Side-chain swaps in a nanobody against YaaA

The target is the S4 domain-containing protein YaaA from Bacillota: MEQEIYLTTPYVTLGQLLKIADVISSGGQAKWFLSEYGEDIFVNGENDFRRGRKLYPNDQVEIKNVGRFVMKAQS

The starting nanobody, numbered sequentially along its chain: QVKLQESGGGLVQPGESLTLSCAVSVRGATINIMGWYRQAPGKQREMVASIFKGGTTFYLDSVKGRFTVSRDNTKNTVKLQMNSLKPEDTAIYYCNAWVSADDRIYNYWGQGTQVTVSS

The predicted pose of the binder on its target:
């Protein structure tokens, strides 16, 4: 079960994904969320909670108790 | 203080329906994600369904087509319509909400409501 996130740019950062997916309400919350819940965040199966982590097409992000997201290129 | 109150659990026969409801008591805050998790004896808690403030939904594969999650942002209530219930749906169902206040977002759990499906 996963949500597809269609990129209008070559990539988005992990912090940007949180707002795009409505996990957070403002960019200011990204720093705090990543610090507090970083152990629950996985990019392509590896724990990674850097706000600036670049997410390219086909990268997968899983956040425990939130969901799973797959980056997709727009055609 | 944020409180989550579940209702609607019970004992039913296979094929019957139940509606779970959860009211989230919060003032002056946004509820970004509301959803339902379940835990059967001897198993890990698993997401059943969730709904984001923008309307996007997620479902556990085994409940797709049988369960429907919905939310009422006026009442801060999330509901789970469970149709065609099966014995494997037996579990404690927990309400969960991600609540945004100021520069922070917090995760809250309800106390759980028992759903039992038996022949």
């Amino acid at each position: 079960m996963e949500q597809e996130i269609y990129l209008t740019t070559p990539y988005v950062t992990l912090g940007q994904l949180l707002k795009i997916a409505d996990v957070i309400s403002s960019g200011g919350q990204a720093k705090w969320f990543l610090s507090e819940y970083g152990e629950d965040i996985f990019v392509n199966g590896e724990n990674d909670f850097r706000r600036g982590r670049k997410l390219y097409p086909n990268d997968q992000v899983e956040i425990k108790n939130v969901g799973r997201f797959v980056m997709k290129a727009q055609s | 203080q944020v409180k989550l109150q579940e209702s609607g659990g019970g004992l039913v026969q296979p094929g019957e329906s139940l509606t779970l409801s959860c009211a989230v008591s919060v003032r002056g805050a946004t509820i970004n994600i509301m959803g339902w998790y379940r835990q059967a004896p001897g198993k890990q808690r698993e997401m059943v369904a969730s709904i984001f403030k923008g309307g996007t939904t997620f479902y556990l594969d085994s409940v797709k087509g049988r369960f429907t999650v919905s939310r009422d942002n006026t009442k801060n209530t999330v509901k789970l319509q469970m149709n065609s219930l099966k014995p494997e749906d037996t579990a404690i169902y927990y309400c969960n909400a991600w609540v945004s206040a100021d520069d922070r977002i917090y995760n809250y759990w309800g106390q759980g409501t028992q759903v039992t499906v038996s022949s």

All structures and binding effects here came from computation, and none was measured.

In simulations of the complex, the D103→G + I105→L mutant was predicted to bind less favorably than the starting design. Both swaps were in CDR3. The binder's I105 had rested against the target's helix residues W32 and F33, whereas leucine kept F33 and traded W32 for V23. Glycine at 103 also gave up a faint touch on W32. Less coverage of that tryptophan may have been the cost, and the starting design stayed the current lead.

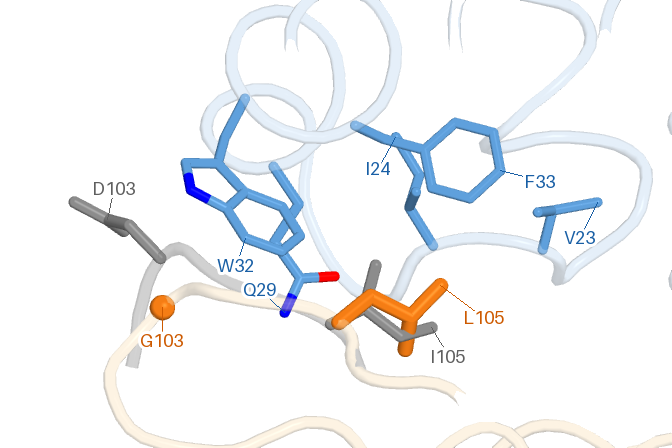
D103→G + I105→L near target V23, Q29, W32 and F33, with old side chains gray, new ones orange and target residues blue. Here and below, any dashes link polar atoms that lie close in one sampled model; the description keeps to bonds found in a majority of the models.

Binding under T30→L + Y59→N was predicted to improve. Position 30 in CDR1 only grazed the target's S25, and position 59 in CDR2 only grazed its M1, both before and after. These contacts did not explain the gain, and neither swap could be credited alone. The pair went forward as the current lead.

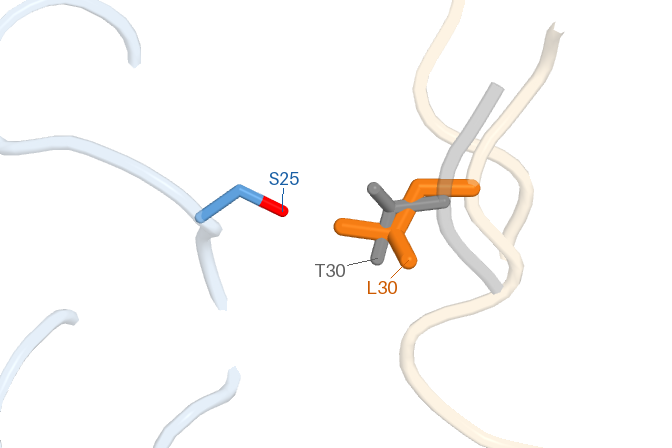
T30→L beside target S25.

Here's what L30→F + F58→L did in the model: it left predicted affinity about unchanged. Position 30 still just brushed the target's S25. In CDR2, F58 had spread across target M1, E2, Q3, G67 and F69, while the smaller leucine reached only M1 and Q3. That shrinkage was apparently tolerated, at least alongside F30, but the current lead stayed.

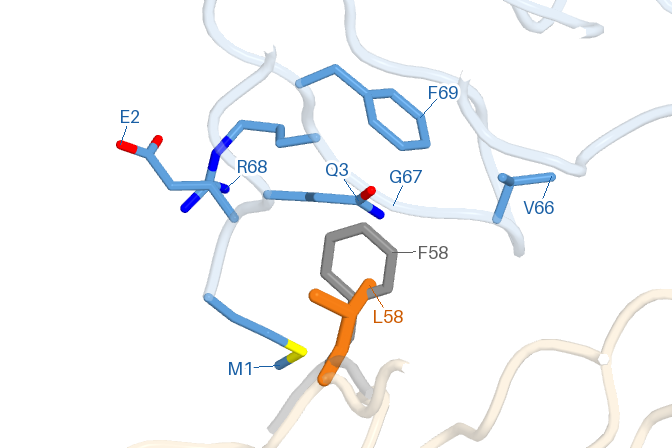
F58→L among target M1, E2, Q3, G67 and F69.

The T56→S mutant looked like a better binder than the current lead in the prediction. This CDR2 residue lay at the fringe of the target's Q3 either way, but its neighbors gained: the binder's T57 formed a backbone hydrogen bond to Q3, and F58 reached target R68. Removing a methyl group may have let the loop settle closer to the target's strands. S56 was kept.

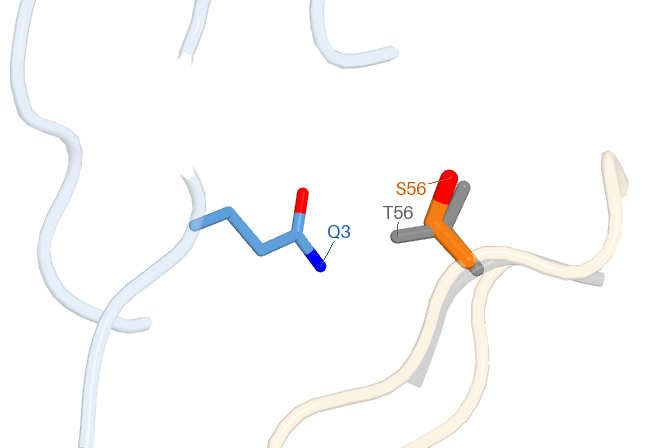
T56→S next to target Q3.

Following I33→L + N96→S, the modelled complex was less stable. Leucine in CDR1 still met the target's V66, while serine in CDR3 lost asparagine's light contact with target N65. The binder's L60 picked up target M1, without making up the difference. A poorer fit at either swapped position was plausible, and both swaps were dropped.

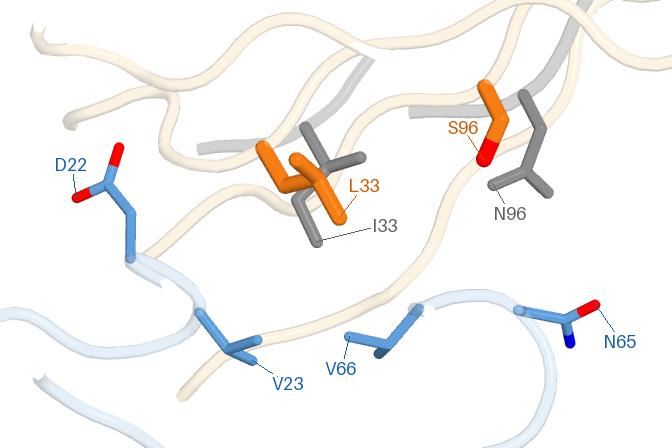
I33→L + N96→S with target V23, N65 and V66.

In simulations, F52→Y + K53→N was predicted to bind far less favorably than the current lead. In CDR2, F52 had lain against target A21, D22 and V23, and K53 had formed a salt bridge with D22. Tyrosine hydrogen-bonded to D22 and touched S25 but left A21 and V23, while the neutral asparagine found no lasting partner. The binder's I33 also lost target V66, T57 lost its bond to Q3, and F58 lost E2. One new hydrogen bond was probably poor payment for a charge pair and nonpolar contact.

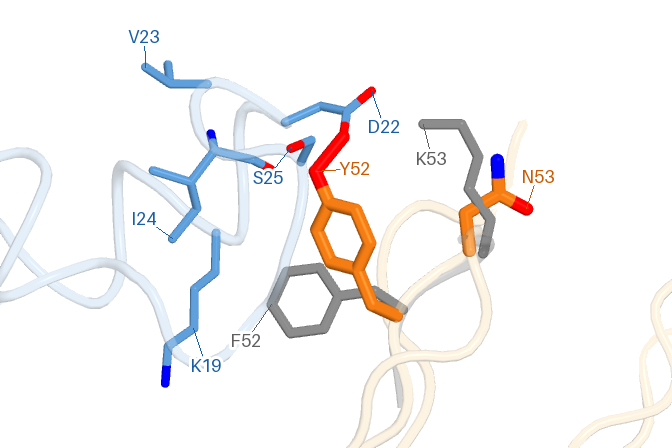
F52→Y + K53→N near target D22, V23 and S25, with the old binder overlaid on the new pose.

Binding under N96→Y was predicted to be severely impaired. The tyrosine made only glancing contact with target N65 and V66, and the binder's I105 gained target I24. Nothing there accounted for so large a drop, though a bulky ring at the base of CDR3 might have crowded the loop.

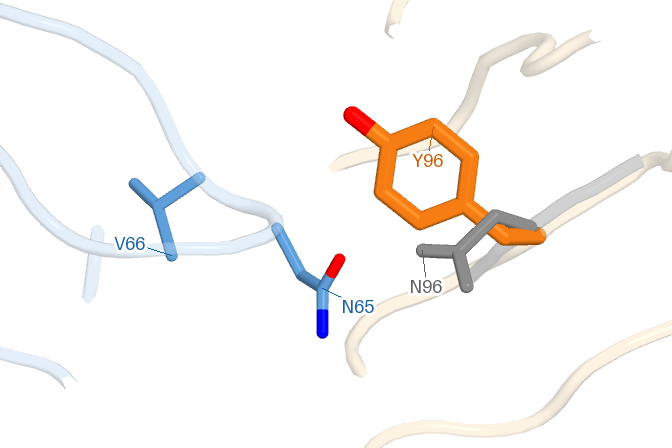
N96→Y beside target N65 and V66.

Here's what I105→L did alone: it sharply lowered predicted affinity. As in the first mutant, leucine held the target's F33 but exchanged W32 for V23. The backbone hydrogen bond from position 105 to target Y37 disappeared, as did the one from binder T57 to Q3. Since the two side chains are isomers, shape probably mattered more than greasiness, with isoleucine's branch near the backbone suiting this helix face.

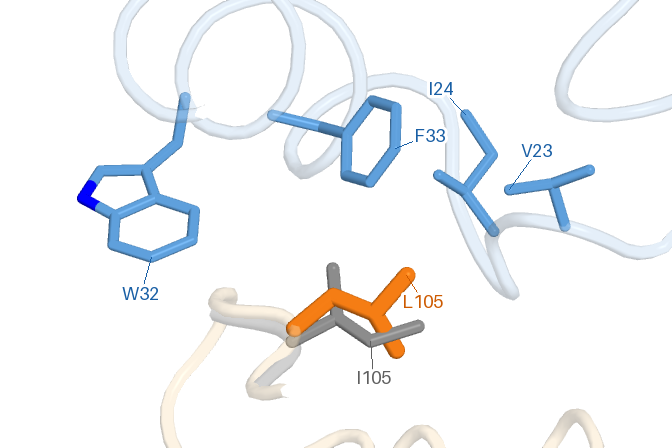
I105→L among target V23, I24, W32 and F33.

The K53→S + T57→A mutant looked like a much worse binder in the model. These CDR2 swaps lost the salt bridge to target D22 and the backbone hydrogen bond to Q3, and the nanobody docked differently. Alanine has the same backbone groups as threonine, so the second loss probably reflected repositioning. Both mutants that removed K53 fared badly, although each carried another swap.

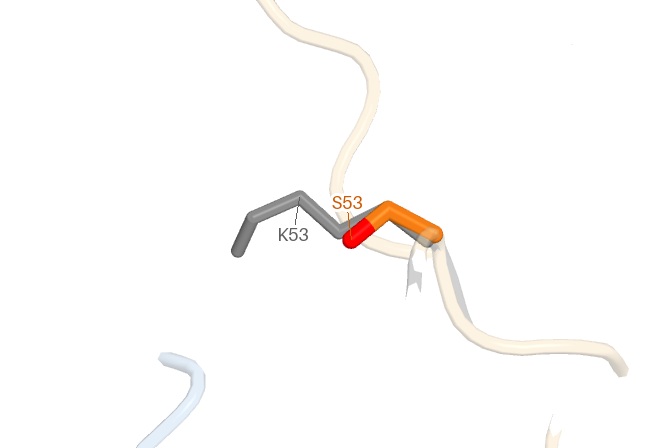
K53→S, with the old binder overlaid on the new pose and no target residue near enough to draw.

Following F52→L + N107→E, the predicted complex was far less stable. The nanobody took a different pose, with leucine touching target S25 instead of A21, D22 and V23. CDR3 position 107, previously just within reach of target Y37 and N65, now hydrogen-bonded to target Y6, T8 and Q74. Those bonds belonged to another arrangement and apparently did not replace what the original one had offered.

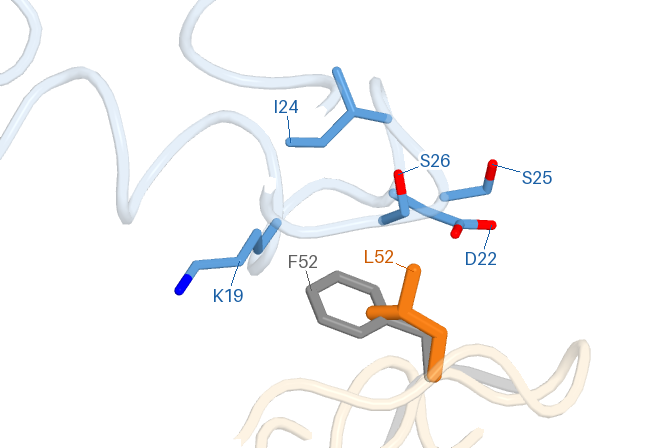
F52→L near target D22, I24 and S25, with the old binder overlaid on the new pose.

In simulations, G54→D + Y106→M was predicted to bind less favorably than the current lead, and the pose changed again. G54 in CDR2 had sat near the target's D22, so an aspartate there may have been repelled; it bonded to target S25 instead. In CDR3, Y106 had leaned on target W32, whereas methionine ended up by Y6 and Q74. Losing that aromatic pairing was another possible cause.

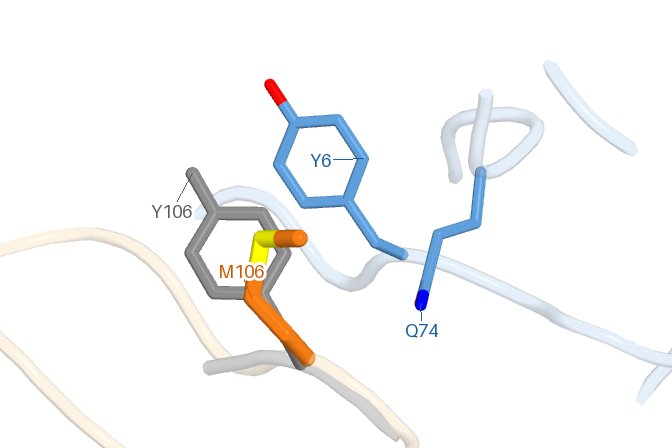
Y106→M with target Y6 and Q74, the old binder overlaid on the new pose.

Binding under L30→M + I105→Y was predicted to be greatly impaired. No reliable docking arrangement emerged, so the new contacts were unknown. Position 30 had been peripheral and had accepted other residues, which made the bulky tyrosine the likelier culprit, given I105's close fit against target W32 and F33.

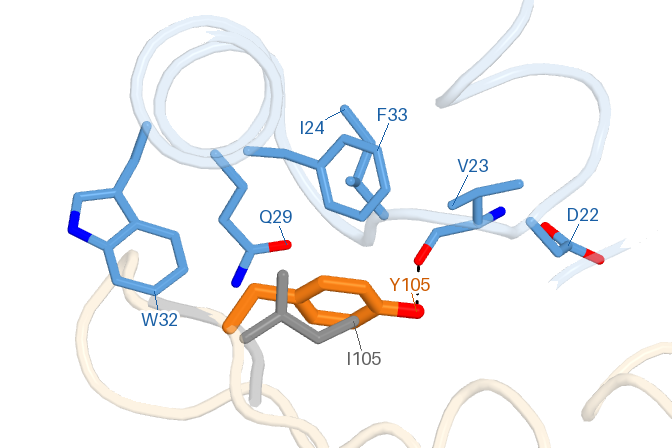
I105→Y with target V23, Q29, W32 and F33.

Here's what I33→T did: it cut computed affinity steeply. Isoleucine had made a nonpolar contact with the target's V66. The smaller, polar threonine instead hydrogen-bonded to the backbone of target K19 in a different pose. That suggested the hydrophobic contact had helped hold the nanobody in place.

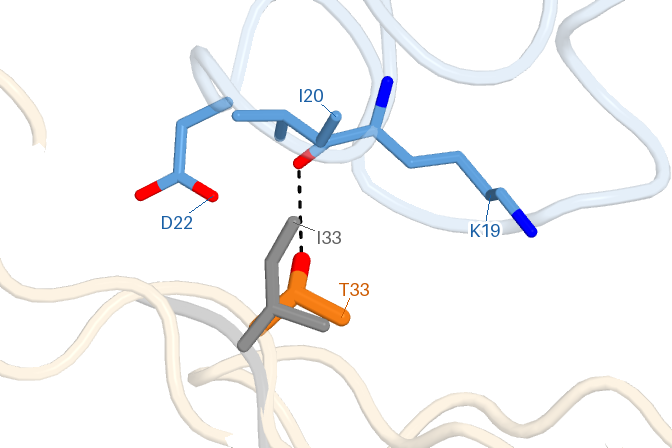
I33→T near target K19, I20 and D22, with the old binder overlaid on the new pose.

The F58→Y + I105→T mutant looked like a far weaker binder in the prediction. Tyrosine kept only target M1 and E2 from the broad patch under F58, and threonine left W32 and F33 for a hydrogen bond to Q29. Hydrogen bonds from binder N32, T57 and R104 to target V23, Q3 and Q29, respectively, also went. Both swaps put a hydroxyl where a nonpolar side chain had fitted, and either could have done the damage.

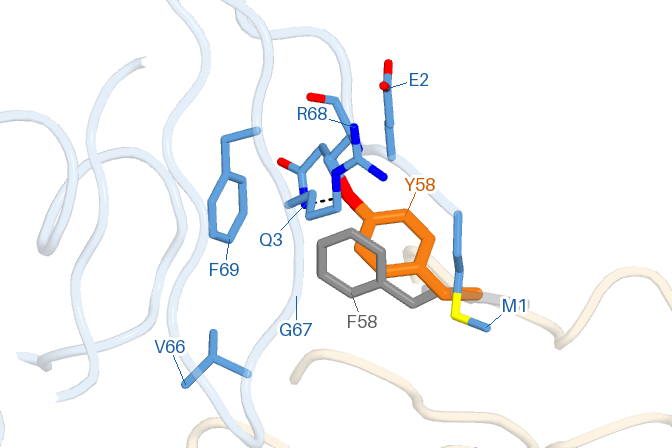
F58→Y with target M1, E2, Q3, R68 and F69.

Following S100→G + R104→W, the modelled complex was far more stable. Glycine gave up serine's hydrogen bond to the target's Q29, while tryptophan kept arginine's backbone bond to Q29 and its contact with W32. The surrounding CDR3 gained: D103 met target G28, and I105 added I24 and Q29. Glycine may have let the loop fit closer, and an indole may have suited W32 better than a flexible, charged chain. The pair became the current lead, with the credit unresolved.

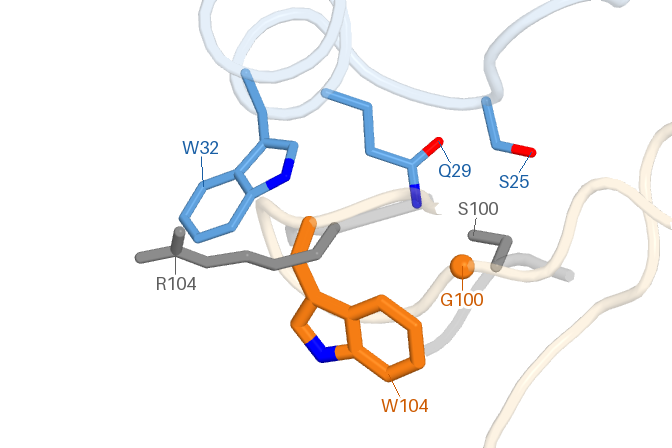
S100→G + R104→W with target S25, Q29 and W32.

In simulations, W98→F + W104→R was predicted to bind much less favorably than the current lead. At CDR3 position 98, phenylalanine still touched target F33, Y37, N65 and V66, but without the indole NH it lost the hydrogen bond to N65's backbone. Arginine retained position 104's contacts, though binder I105 lost target Q29 and T57 lost Q3. New contacts from binder F52, K53 and D102 did not compensate. Either tryptophan, or both, may have mattered.

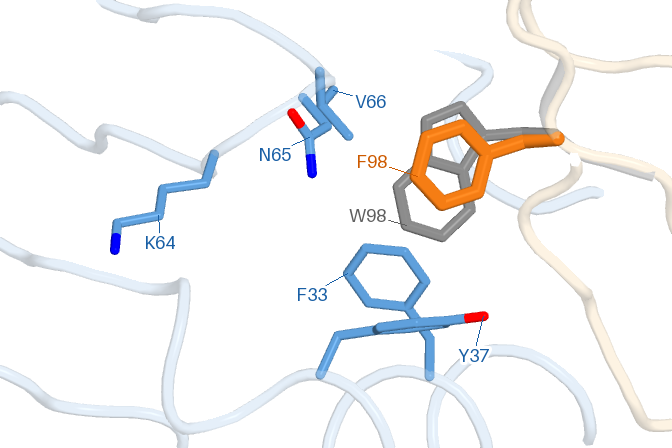
W98→F among target F33, Y37, N65 and V66.

Binding under F58→R + A101→M was predicted to be strongly impaired. Arginine touched target M1 and hydrogen-bonded to Q3 but abandoned E2, G67, R68 and F69, perhaps because its charge was unwelcome near R68. Methionine in CDR3 only skimmed target Q29, as alanine had. Binder K53 and D102 gained hydrogen bonds, while M47 lost target V66 and T57 lost its bond to Q3.

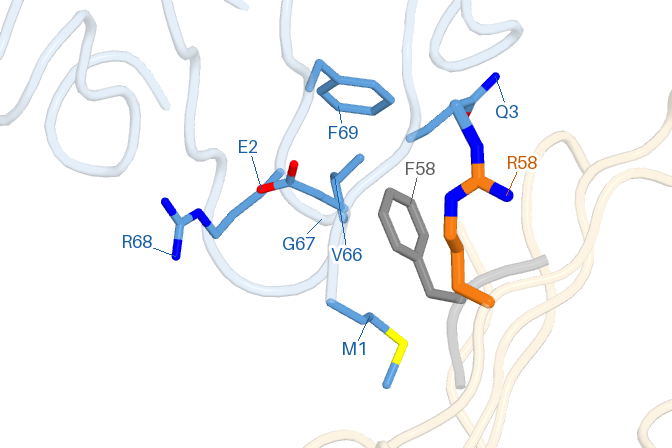
F58→R with target M1, Q3, G67, R68 and F69.

The best design overall carried T30→L + T56→S + Y59→N + S100→G + R104→W. It was predicted to bind far better than the start, with a confidently modelled interface.

Its sequence: QVKLQESGGGLVQPGESLTLSCAVSVRGALINIMGWYRQAPGKQREMVASIFKGGSTFNLDSVKGRFTVSRDNTKNTVKLQMNSLKPEDTAIYYCNAWVGADDWIYNYWGQGTQVTVSS

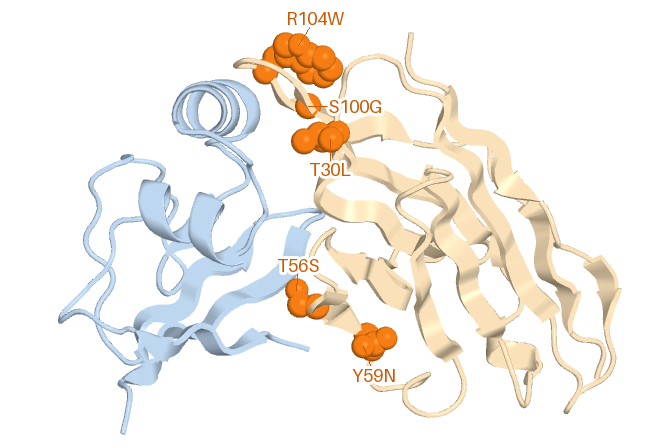
The final complex, with the target pale blue, the binder pale orange and side chains that differ from the start as orange spheres.

For this target, the predictions favored a CDR3 that covered the helix bearing Q29, W32 and F33, using isoleucine at binder 105 and aromatic rings at 104 and 106, with glycine at 100 accompanying W104. Binder W98 supplied both a large ring and a hydrogen bond to the backbone of target N65, which framework Y37 also bonded. Around target A21 to S25, they favored binder F52, a positive K53 opposite D22, and the hydrogen bonds of N32. Target V66 suited binder I33, and the patch from M1 to F69 suited a nonpolar residue at 58, preferably phenylalanine, with a small serine at 56 helping T57 reach Q3.

The predictions argued against replacing I105, even with leucine, against tyrosine at 96, and against threonine at 33. Less certainly, since the swaps came in pairs, they disfavored polar groups at 52 or 58, loss of the charge at 53, and an acid at 54. New hydrogen bonds generally did not pay when they came at the expense of well-fitted nonpolar contacts.